The target was a glycoside hydrolase family 15 protein from Gammaproteobacteria, possibly a single domain of it.

Target sequence: MCWAACDRLSKIADSLVLPERSVYWRERADNIRERVLNEAWSEEHGHFTDTLGGHRLDASLLLLADIGIVANDDSRFVRTVEAVGRVLKHGDALYRCIAPDDFGAPETSFTICPFWYIDALAAIGRKDEARELFERILSR

Starting binder sequence: DRLEAFYRESEEIFERASRARSAEDVEEFKREVRDFLDRLLAALGEEDDSFDFDRFRRFFERLLENATDLEAFRLAVAAFHRAVLFLYRIFNQ

The two are predicted to dock like this:
């Protein structure tokens, strides 16, 4: 992820006391973040999208707050987490995305996605729901 | 913070597991993950008994046992890593 790389390089430059390098990477990270927040948000659909200027929902969007590009309480992230739960969650299973060619064996290929969702629920403050789902998944 | 240290360790294990190339690599990482699980649950079991840590252990032990190829193993470690992050969030706040 380009933002994460620039953010890390800025922090490394800080720890090495290289302020000109730190500012350089921070400015690049800020530019990328601004583009993501402005261009990957879909007001029409009420969630972030998997591509800039797109409309598709993807379970990987649940990681946006973990990587640090948005705050946990950012209303756009909260709405994205809610949209994922509505569209991609079927029972305790959670699909990576809606794709016409992937009707086959989604449960085995999507093992990680429910854990992304549980973590995102906890991050936005819905810890009781997250824990209940976590314990149900562990029972299987 | 012990939980943060465990989270960082799981991240390192995940990164190394993503680079595994052979069945021998996979078996070595499975042992490493099991050792990590044992240490994590011993530490958490001492501090909090409101969560069923035996169920956590059994689930991930089964997931690792059922991971028969490299992709299944990488997914299992990734799921484990996210589950450790979840425990960190629950028990740190």
């Amino acid at each position: 992820m380009c933002w994460a790389a620039c953010d890390r390089l800025s922090k490394i430059a800080d720890s090495l006391v290289l302020p000109e390098r730190s500012v350089y990477w921070r400015e690049r990270a800020d530019n990328i973040r601004e583009r993501v927040l402005n261009e990957a948000w879909s007001e029409e659909h009420g969630h972030f999208t998997d591509t800039l200027g797109g409309h598709r929902l993807d379970a990987s969007l649940l990681l946006l707050a973990d990587i640090g590009i948005v705050a946990n309480d950012d209303s756009r992230f909260v709405r994205t987490v809610e949209a994922v739960g509505r569209v991609l969650k079927h029972g305790d299973a959670l699909y990576r995305c809606i794709a016409p060619d992937d009707f086959g064996a989604p449960e085995t290929s999507f093992t990680i996605c429910p854990f992304w969702y549980i973590d995102a629920l906890a991050a936005i403050g819905r810890k009781d729901e997250a824990r209940e789902l976590f314990e149900r998944i562990l029972s299987r | 913070d012990r939980l943060e240290a465990f989270y960082r360790e799981s991240e390192e294990i995940f990164e190394r597991a993503s680079r595994a190339r052979s069945a021998e690599d996979v078996e070595e990482f499975k042992r490493e993950v099991r050792d990590f699980l044992d240490r994590l649950l011993a530490a958490l079991g001492e501090e909090d008994d409101s969560f069923d840590f035996d169920r956590f252990r059994r689930f991930f032990e089964r997931l690792l046992e059922n991971a028969t190829d490299l992709e299944a193993f990488r997914l299992a470690v990734a799921a484990f890593h996210r589950a450790v992050l979840f425990l960190y969030r629950i028990f740190n706040q």

All structures and binding outcomes below were computed, and none was checked by experiment.

## Round 1

Y7D and F56Y were introduced into the starting binder, the initial reference. Tyr7, in helix 1, had no persistent target contact, while Phe56, in helix 3, lay against target Phe134 and Leu138.

Predicted affinity worsened, and neither mutation was kept. The variant could not be placed reliably on the target. A hydroxyl may have suited the nonpolar patch poorly, or Asp7 may have disturbed the binder's fold.

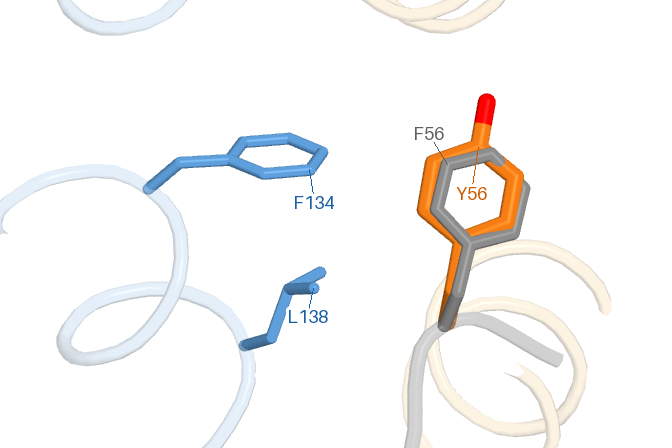
F56Y beside target Phe134 and Leu138, with the old side chain gray, the new one orange and target residues blue. The close-ups each come from a single predicted structure, whose polar contacts are dashed; the discussion ignores those that don't recur across predictions.

## Round 2

F51I was paired with R55H. The binder's loop residue Phe51 had touched target Phe134, Glu135 and Leu138. Arg55, in helix 3, had contacted target Leu138 and hydrogen-bonded to Ser139.

This form was predicted to perform better than the reference and replaced it. Ile51 touched only Phe134. His55 stayed against Leu138 and Ser139 and hydrogen-bonded to target Glu135, as did the backbone of binder Asp52, despite their like charges. Smaller side chains may have let this edge settle closer, although neither mutation was tested alone.

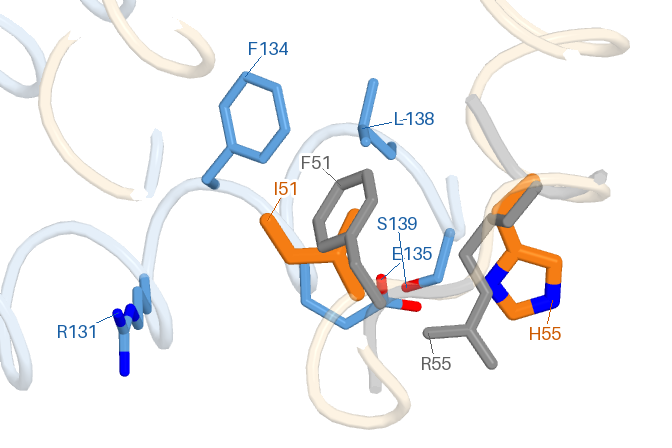
R55H and F51I with target Arg131, Phe134, Glu135, Leu138 and Ser139.

## Round 3

The mutations were F59Y and L85H. Phe59, in helix 3, had rested on target Phe115, Ile137 and Leu138, and Leu85, in helix 4, on target Asp119.

Modelled binding improved over the reference, and both were carried forward. Tyr59 preserved the ring's contacts, while His85 hydrogen-bonded to target Asp66 and Asp119. Binder Arg82 and Phe86 also gained contacts. A polar partner for the carboxylates plausibly suited them better than leucine, but a contribution from Tyr59 could not be excluded.

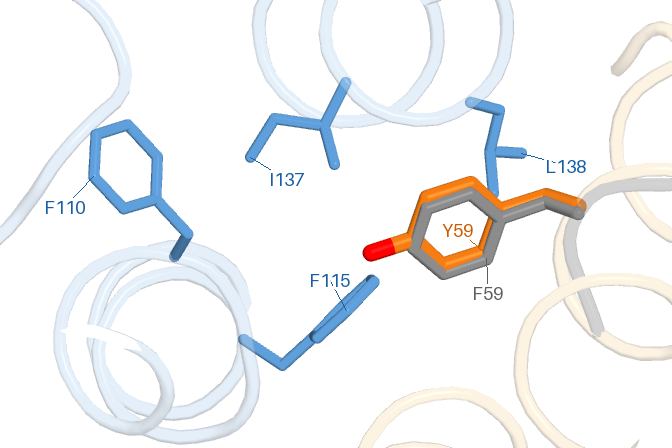
F59Y with target Phe110, Phe115, Ile137 and Leu138.

## Round 4

F29V shortened a side chain in helix 2 that had made no regular contact with the target.

The mutation was predicted to stabilize the complex and joined the reference. Val29 did not engage the target either, and binder Ile51 lost its contact with target Phe134. The contacts did not explain the gain, which may have arisen within the binder's fold.

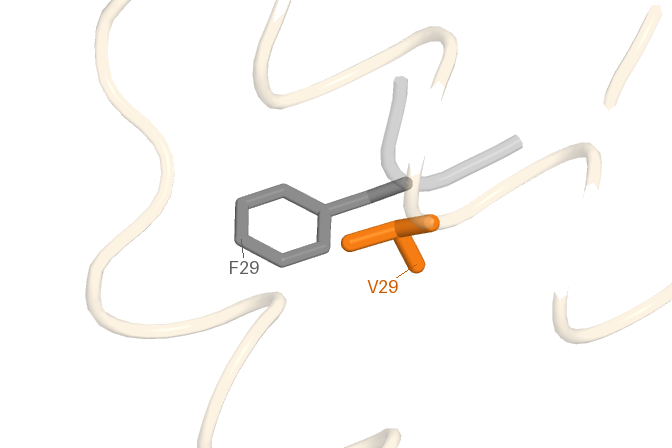
F29V, with no target residue close enough to be drawn.

## Round 5

D1G was combined with R89H. The N-terminal Asp1 had no lasting target contact. Arg89, in helix 4, had formed a salt bridge with target Asp119 and touched Ala122 and Ala123.

Computed binding was about the same, so the reference stood. Neither new residue held a target contact, while binder Ile51 returned to target Phe134. The salt bridge appeared dispensable, perhaps because binder Arg82 and His85 also engaged Asp119.

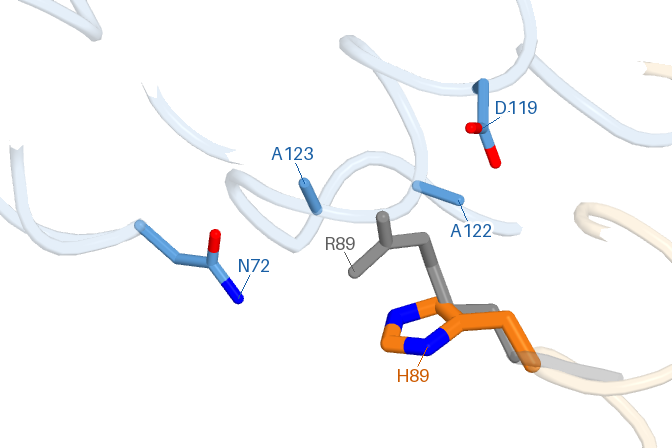
R89H with target Asn72, Asp119, Ala122 and Ala123.

## Round 6

R82K exchanged one basic residue for another in helix 4. Arg82 had formed salt bridges with target Asp66 and Asp119 and lain against Phe115 and Trp116.

Predicted affinity was essentially maintained, and Arg82 was retained. Lys82 reproduced both the salt bridges and the nonpolar contacts, suggesting that the guanidinium group was not specifically required.

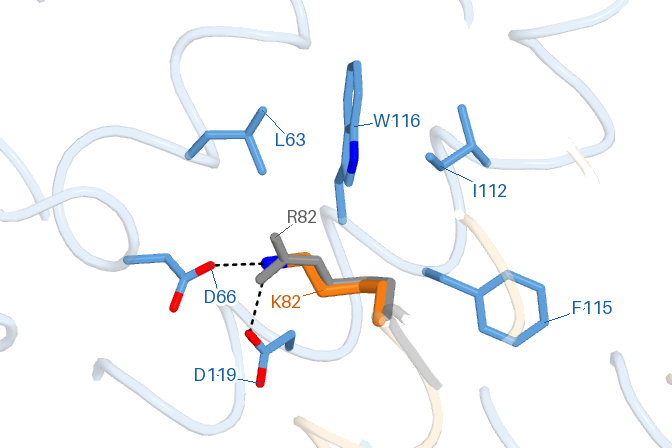
R82K with target Asp66, Phe115, Trp116 and Asp119.

## Round 7

Y59H and R82E were made together. Binder Tyr59 had covered target Phe115, Ile137 and Leu138, and Arg82 had paired with target Asp66 and Asp119 beside Phe115 and Trp116.

In the prediction, this form performed on a par with the reference and was not adopted. His59 touched only Leu138. Glu82 sat near both aspartates, where repulsion would be expected, yet kept its contacts with Phe115 and Trp116. Packing at position 82 may therefore have mattered more than charge, although the contacts did not fully explain this tolerance.

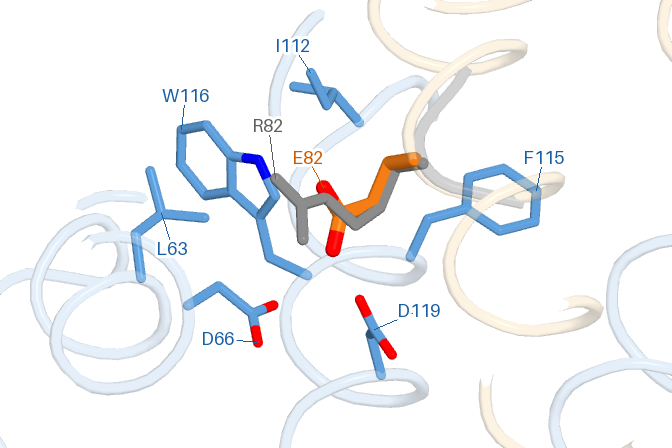
R82E with target Asp66, Phe115, Trp116 and Asp119.

## Round 8

D1G was tried again, now with L75T. Asp1 had not engaged the target, whereas Leu75, in helix 4, had touched target Glu107 and Thr111.

Predicted binding improved, and the double mutant became the reference. Gly1 remained uninvolved, and Thr75 met target Thr108 and Thr111. Binder Glu71 gained contact with Thr108 and Leu63 with Thr111, which binder Ala79 no longer touched. A small polar side chain may have fitted this threonine-bearing surface better, though its effect was not separated from that of D1G.

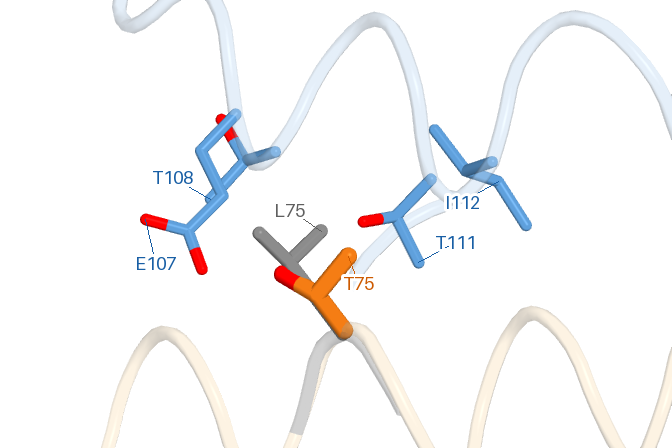
L75T with target Glu107, Thr108, Thr111 and Ile112.

## Round 9

Y59I was paired with E71K. Binder Tyr59 had spanned target Phe115, Ile137 and Leu138, and Glu71, in helix 4, had rested on target Thr108.

The pair was predicted to destabilize the complex greatly and was discarded. Ile59 reached only Phe115, and Lys71 lost touch with the target. Hydrogen bonds from binder Ser50 to target Arg131, and from binder Asp52 and His55 to target Glu135, disappeared as the contacts rearranged. Since histidine had been tolerated at position 59, a flat ring may have suited it better than a branched chain, but the charge reversal could also have been responsible.

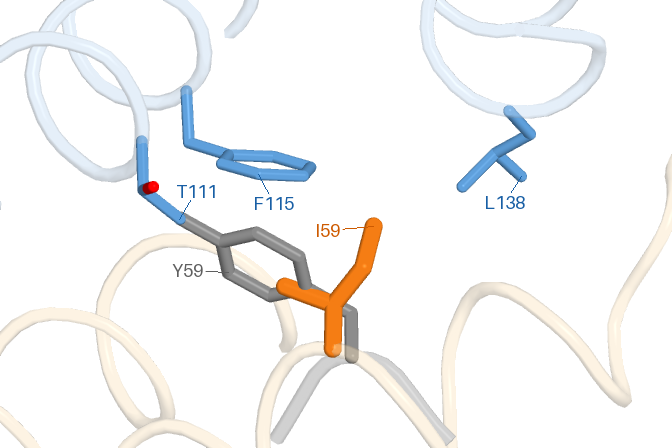
Y59I with target Thr111, Phe115 and Leu138, the old binder laid onto the new pose.

## Round 10

The mutations were I51L and F86N. Binder Ile51 had touched target Phe134. Phe86, in helix 4, had nestled among target Ile118, Asp119, Ala122, Ala130, Arg131 and Phe134.

Modelled binding was weaker, and neither was kept. Leu51 added contacts with target Glu135 and Leu138. Asn86 hydrogen-bonded to the backbone of target Phe115 but no longer reached Ala122, Ala130 or Arg131. Binder Asp48 lost its salt bridge to Arg131, and His85 its hydrogen bond to target Asp66. Underfilling a largely nonpolar pocket was the likelier cause, though I51L was not ruled out.

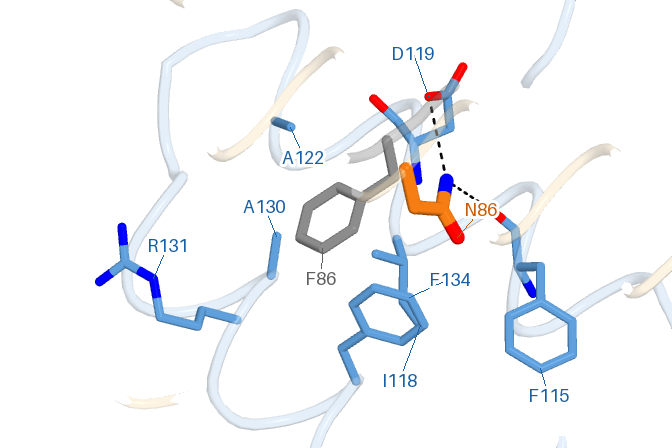
F86N with target Phe115, Ile118, Asp119, Ala122, Ala130, Arg131 and Phe134.

## Round 11

A83K was introduced alone in helix 4, where Ala83 had sat against target Phe115 and Phe134.

Predicted affinity worsened sharply, and the mutation was dropped. No dependable binding geometry emerged. The aromatic rings probably left room for little more than a methyl group, so lysine would have brought both crowding and a buried charge.

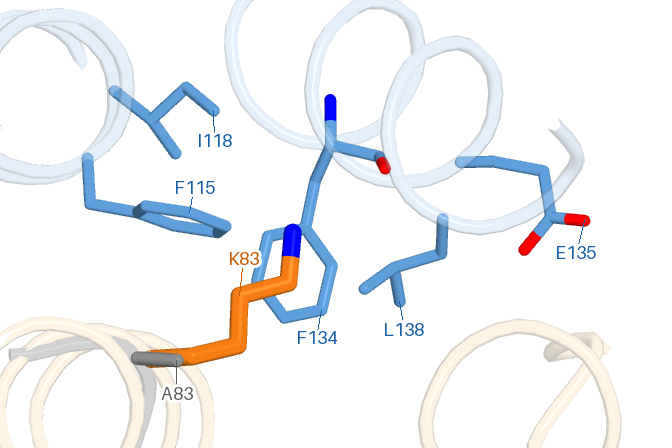
A83K with target Phe115, Ile118, Phe134 and Leu138, the variant laid onto the earlier design's pose.

## Round 12

F14Y added a hydroxyl in helix 1, where Phe14 had made no sustained target contact.

This form was predicted to perform about as well as the reference, which was retained. Tyr14 likewise stayed out of the interface. Binder Arg62 lost a hydrogen bond to the backbone of target Arg140, and binder Ile90 its contact with target Lys127, suggesting that both interactions were minor.

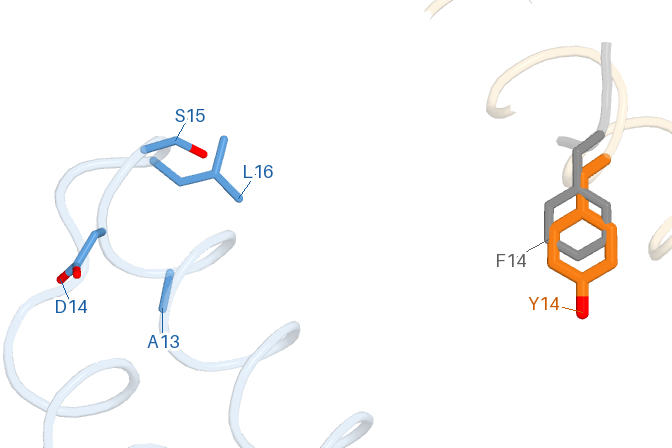
F14Y with target Ala13, Asp14, Ser15 and Leu16.

## Round 13

H55V replaced the helix 3 histidine that had hydrogen-bonded to target Glu135 and touched Leu138 and Ser139.

Computed binding held steady, and the reference was unchanged. Val55 contacted only Leu138, and the backbone hydrogen bond from binder Asp52 to Glu135 was also lost. These polar bonds apparently added little, perhaps because water could substitute for them.

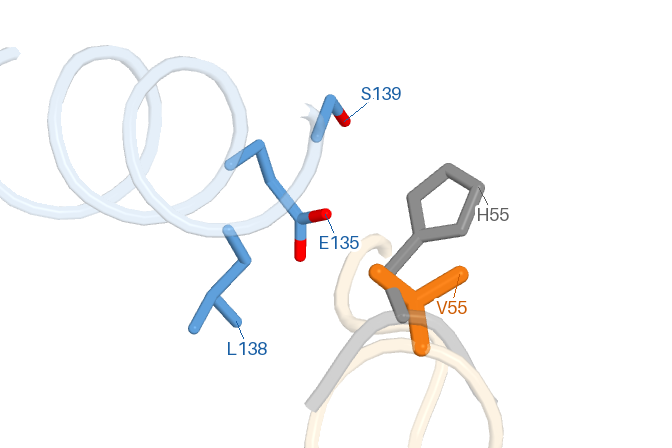
H55V with target Glu135, Leu138 and Ser139.

## Round 14

F86H and R89E were combined in helix 4. Phe86 had occupied the target pocket around Ile118, Ala122 and Phe134, and Arg89 had formed a salt bridge with target Asp119.

The complex was predicted to be strongly destabilized, and the pair was rejected. The variant's position on the target was uncertain. Histidine may have been too polar for the pocket, consistent with the asparagine result. Glu89 may also have been repelled by Asp119, although merely losing the arginine had been tolerated.

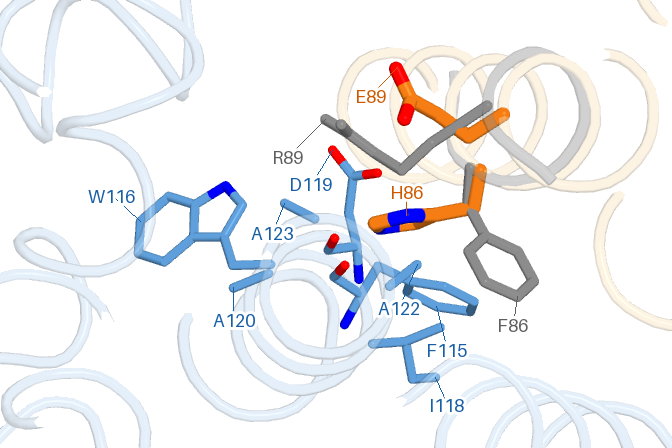
F86H and R89E with target Phe115, Ile118, Asp119, Ala122 and Ala123, the variant laid onto the earlier design's pose.

## Round 15

A79L and H85I placed branched nonpolar residues in helix 4. Ala79 had touched target Phe115, and His85 had hydrogen-bonded to target Asp66 and Asp119.

Predicted binding was much weaker, and neither was carried forward. Leu79 contacted target Thr111, Ile112 and Phe115, while Ile85 only grazed the aspartates. Binder Asp48 and Ser50 lost their bonds to target Arg131, and binder Leu63 left Thr111. Leucine may have wedged the surfaces apart while isoleucine removed useful hydrogen bonds, but their shares could not be separated.

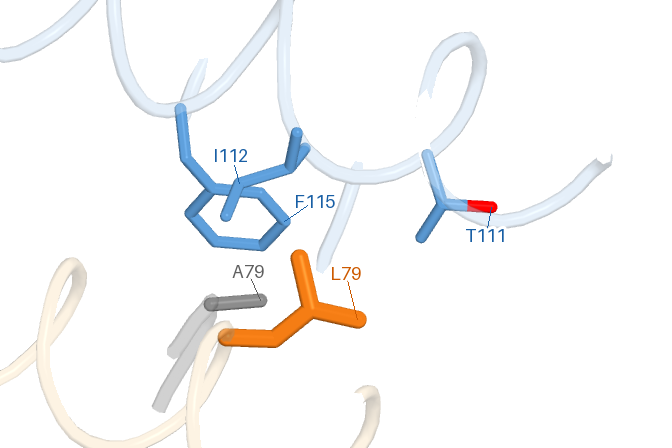
A79L with target Thr111, Ile112 and Phe115.

## Round 16

F14Y was paired with H55Q. Binder Phe14 had lain outside the interface, and His55 had hydrogen-bonded to target Glu135 while touching Leu138 and Ser139.

Predicted affinity was roughly maintained, so the reference stood. Tyr14 remained uninvolved. Gln55 kept the Leu138 and Ser139 contacts, but neither it nor binder Asp52 bonded to Glu135. As with valine, contact with Leu138 seemed sufficient at position 55.

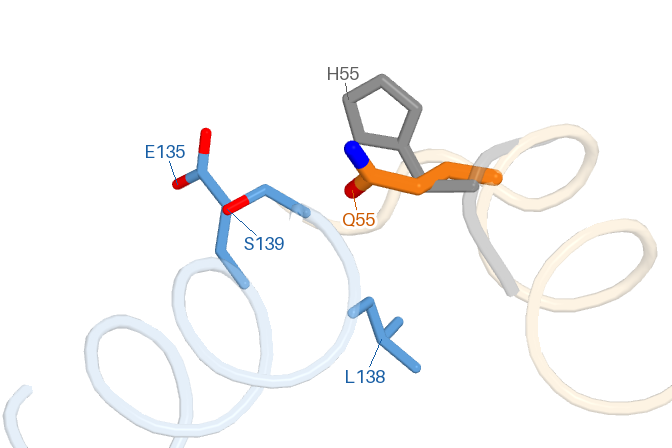
H55Q with target Glu135, Leu138 and Ser139.

## Final design and target preferences

The best design was the reference from round 8, carrying D1G, F29V, F51I, R55H, F59Y, L75T and L85H. It was predicted to bind far better than the start, with a confidently modelled interface.

Final binder sequence: GRLEAFYRESEEIFERASRARSAEDVEEVKREVRDFLDRLLAALGEEDDSIDFDHFRRYFERLLENATDLEAFRTAVAAFHRAVHFLYRIFNQ

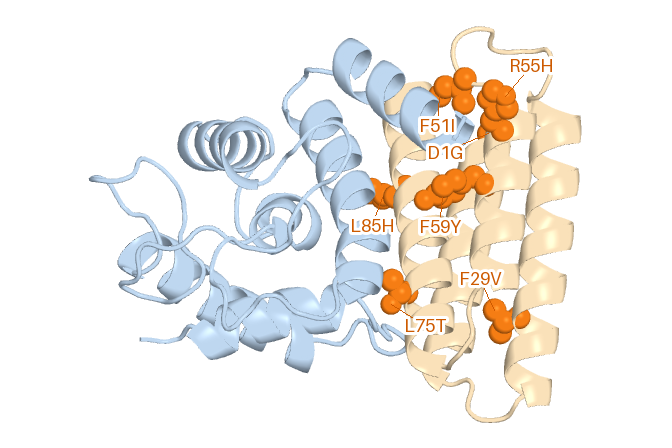
The final complex, with the target pale blue, the binder pale orange and side chains differing from the start shown as orange spheres.

The predictions favored a nonpolar core from binder helices 3 and 4 over target Phe115, Ile118, Phe134 and Leu138. They pointed to a large hydrophobic ring at binder position 86, phenylalanine at 56, a ring at 59 and small residues at 79 and 83. Only position 83 among these was tested alone.

Around that core, they favored a hydrogen-bonding residue at 85 facing target Asp66 and Asp119, and a small polar residue at 75 facing target Thr108 and Thr111, both inferred from paired mutations. Valine was preferred to phenylalanine at 29, away from the interface. Position 55 accepted several side chains that reached Leu138, position 82 tolerated either charge, and the salt bridge from 89 appeared optional.

The predictions argued most clearly against lysine at 83. More tentatively, they disfavored polar residues at 86, added bulk at 79, isoleucine at 59 or 85, charge reversal at 71 or 89, and changes that detached binder Asp48 or Ser50 from target Arg131.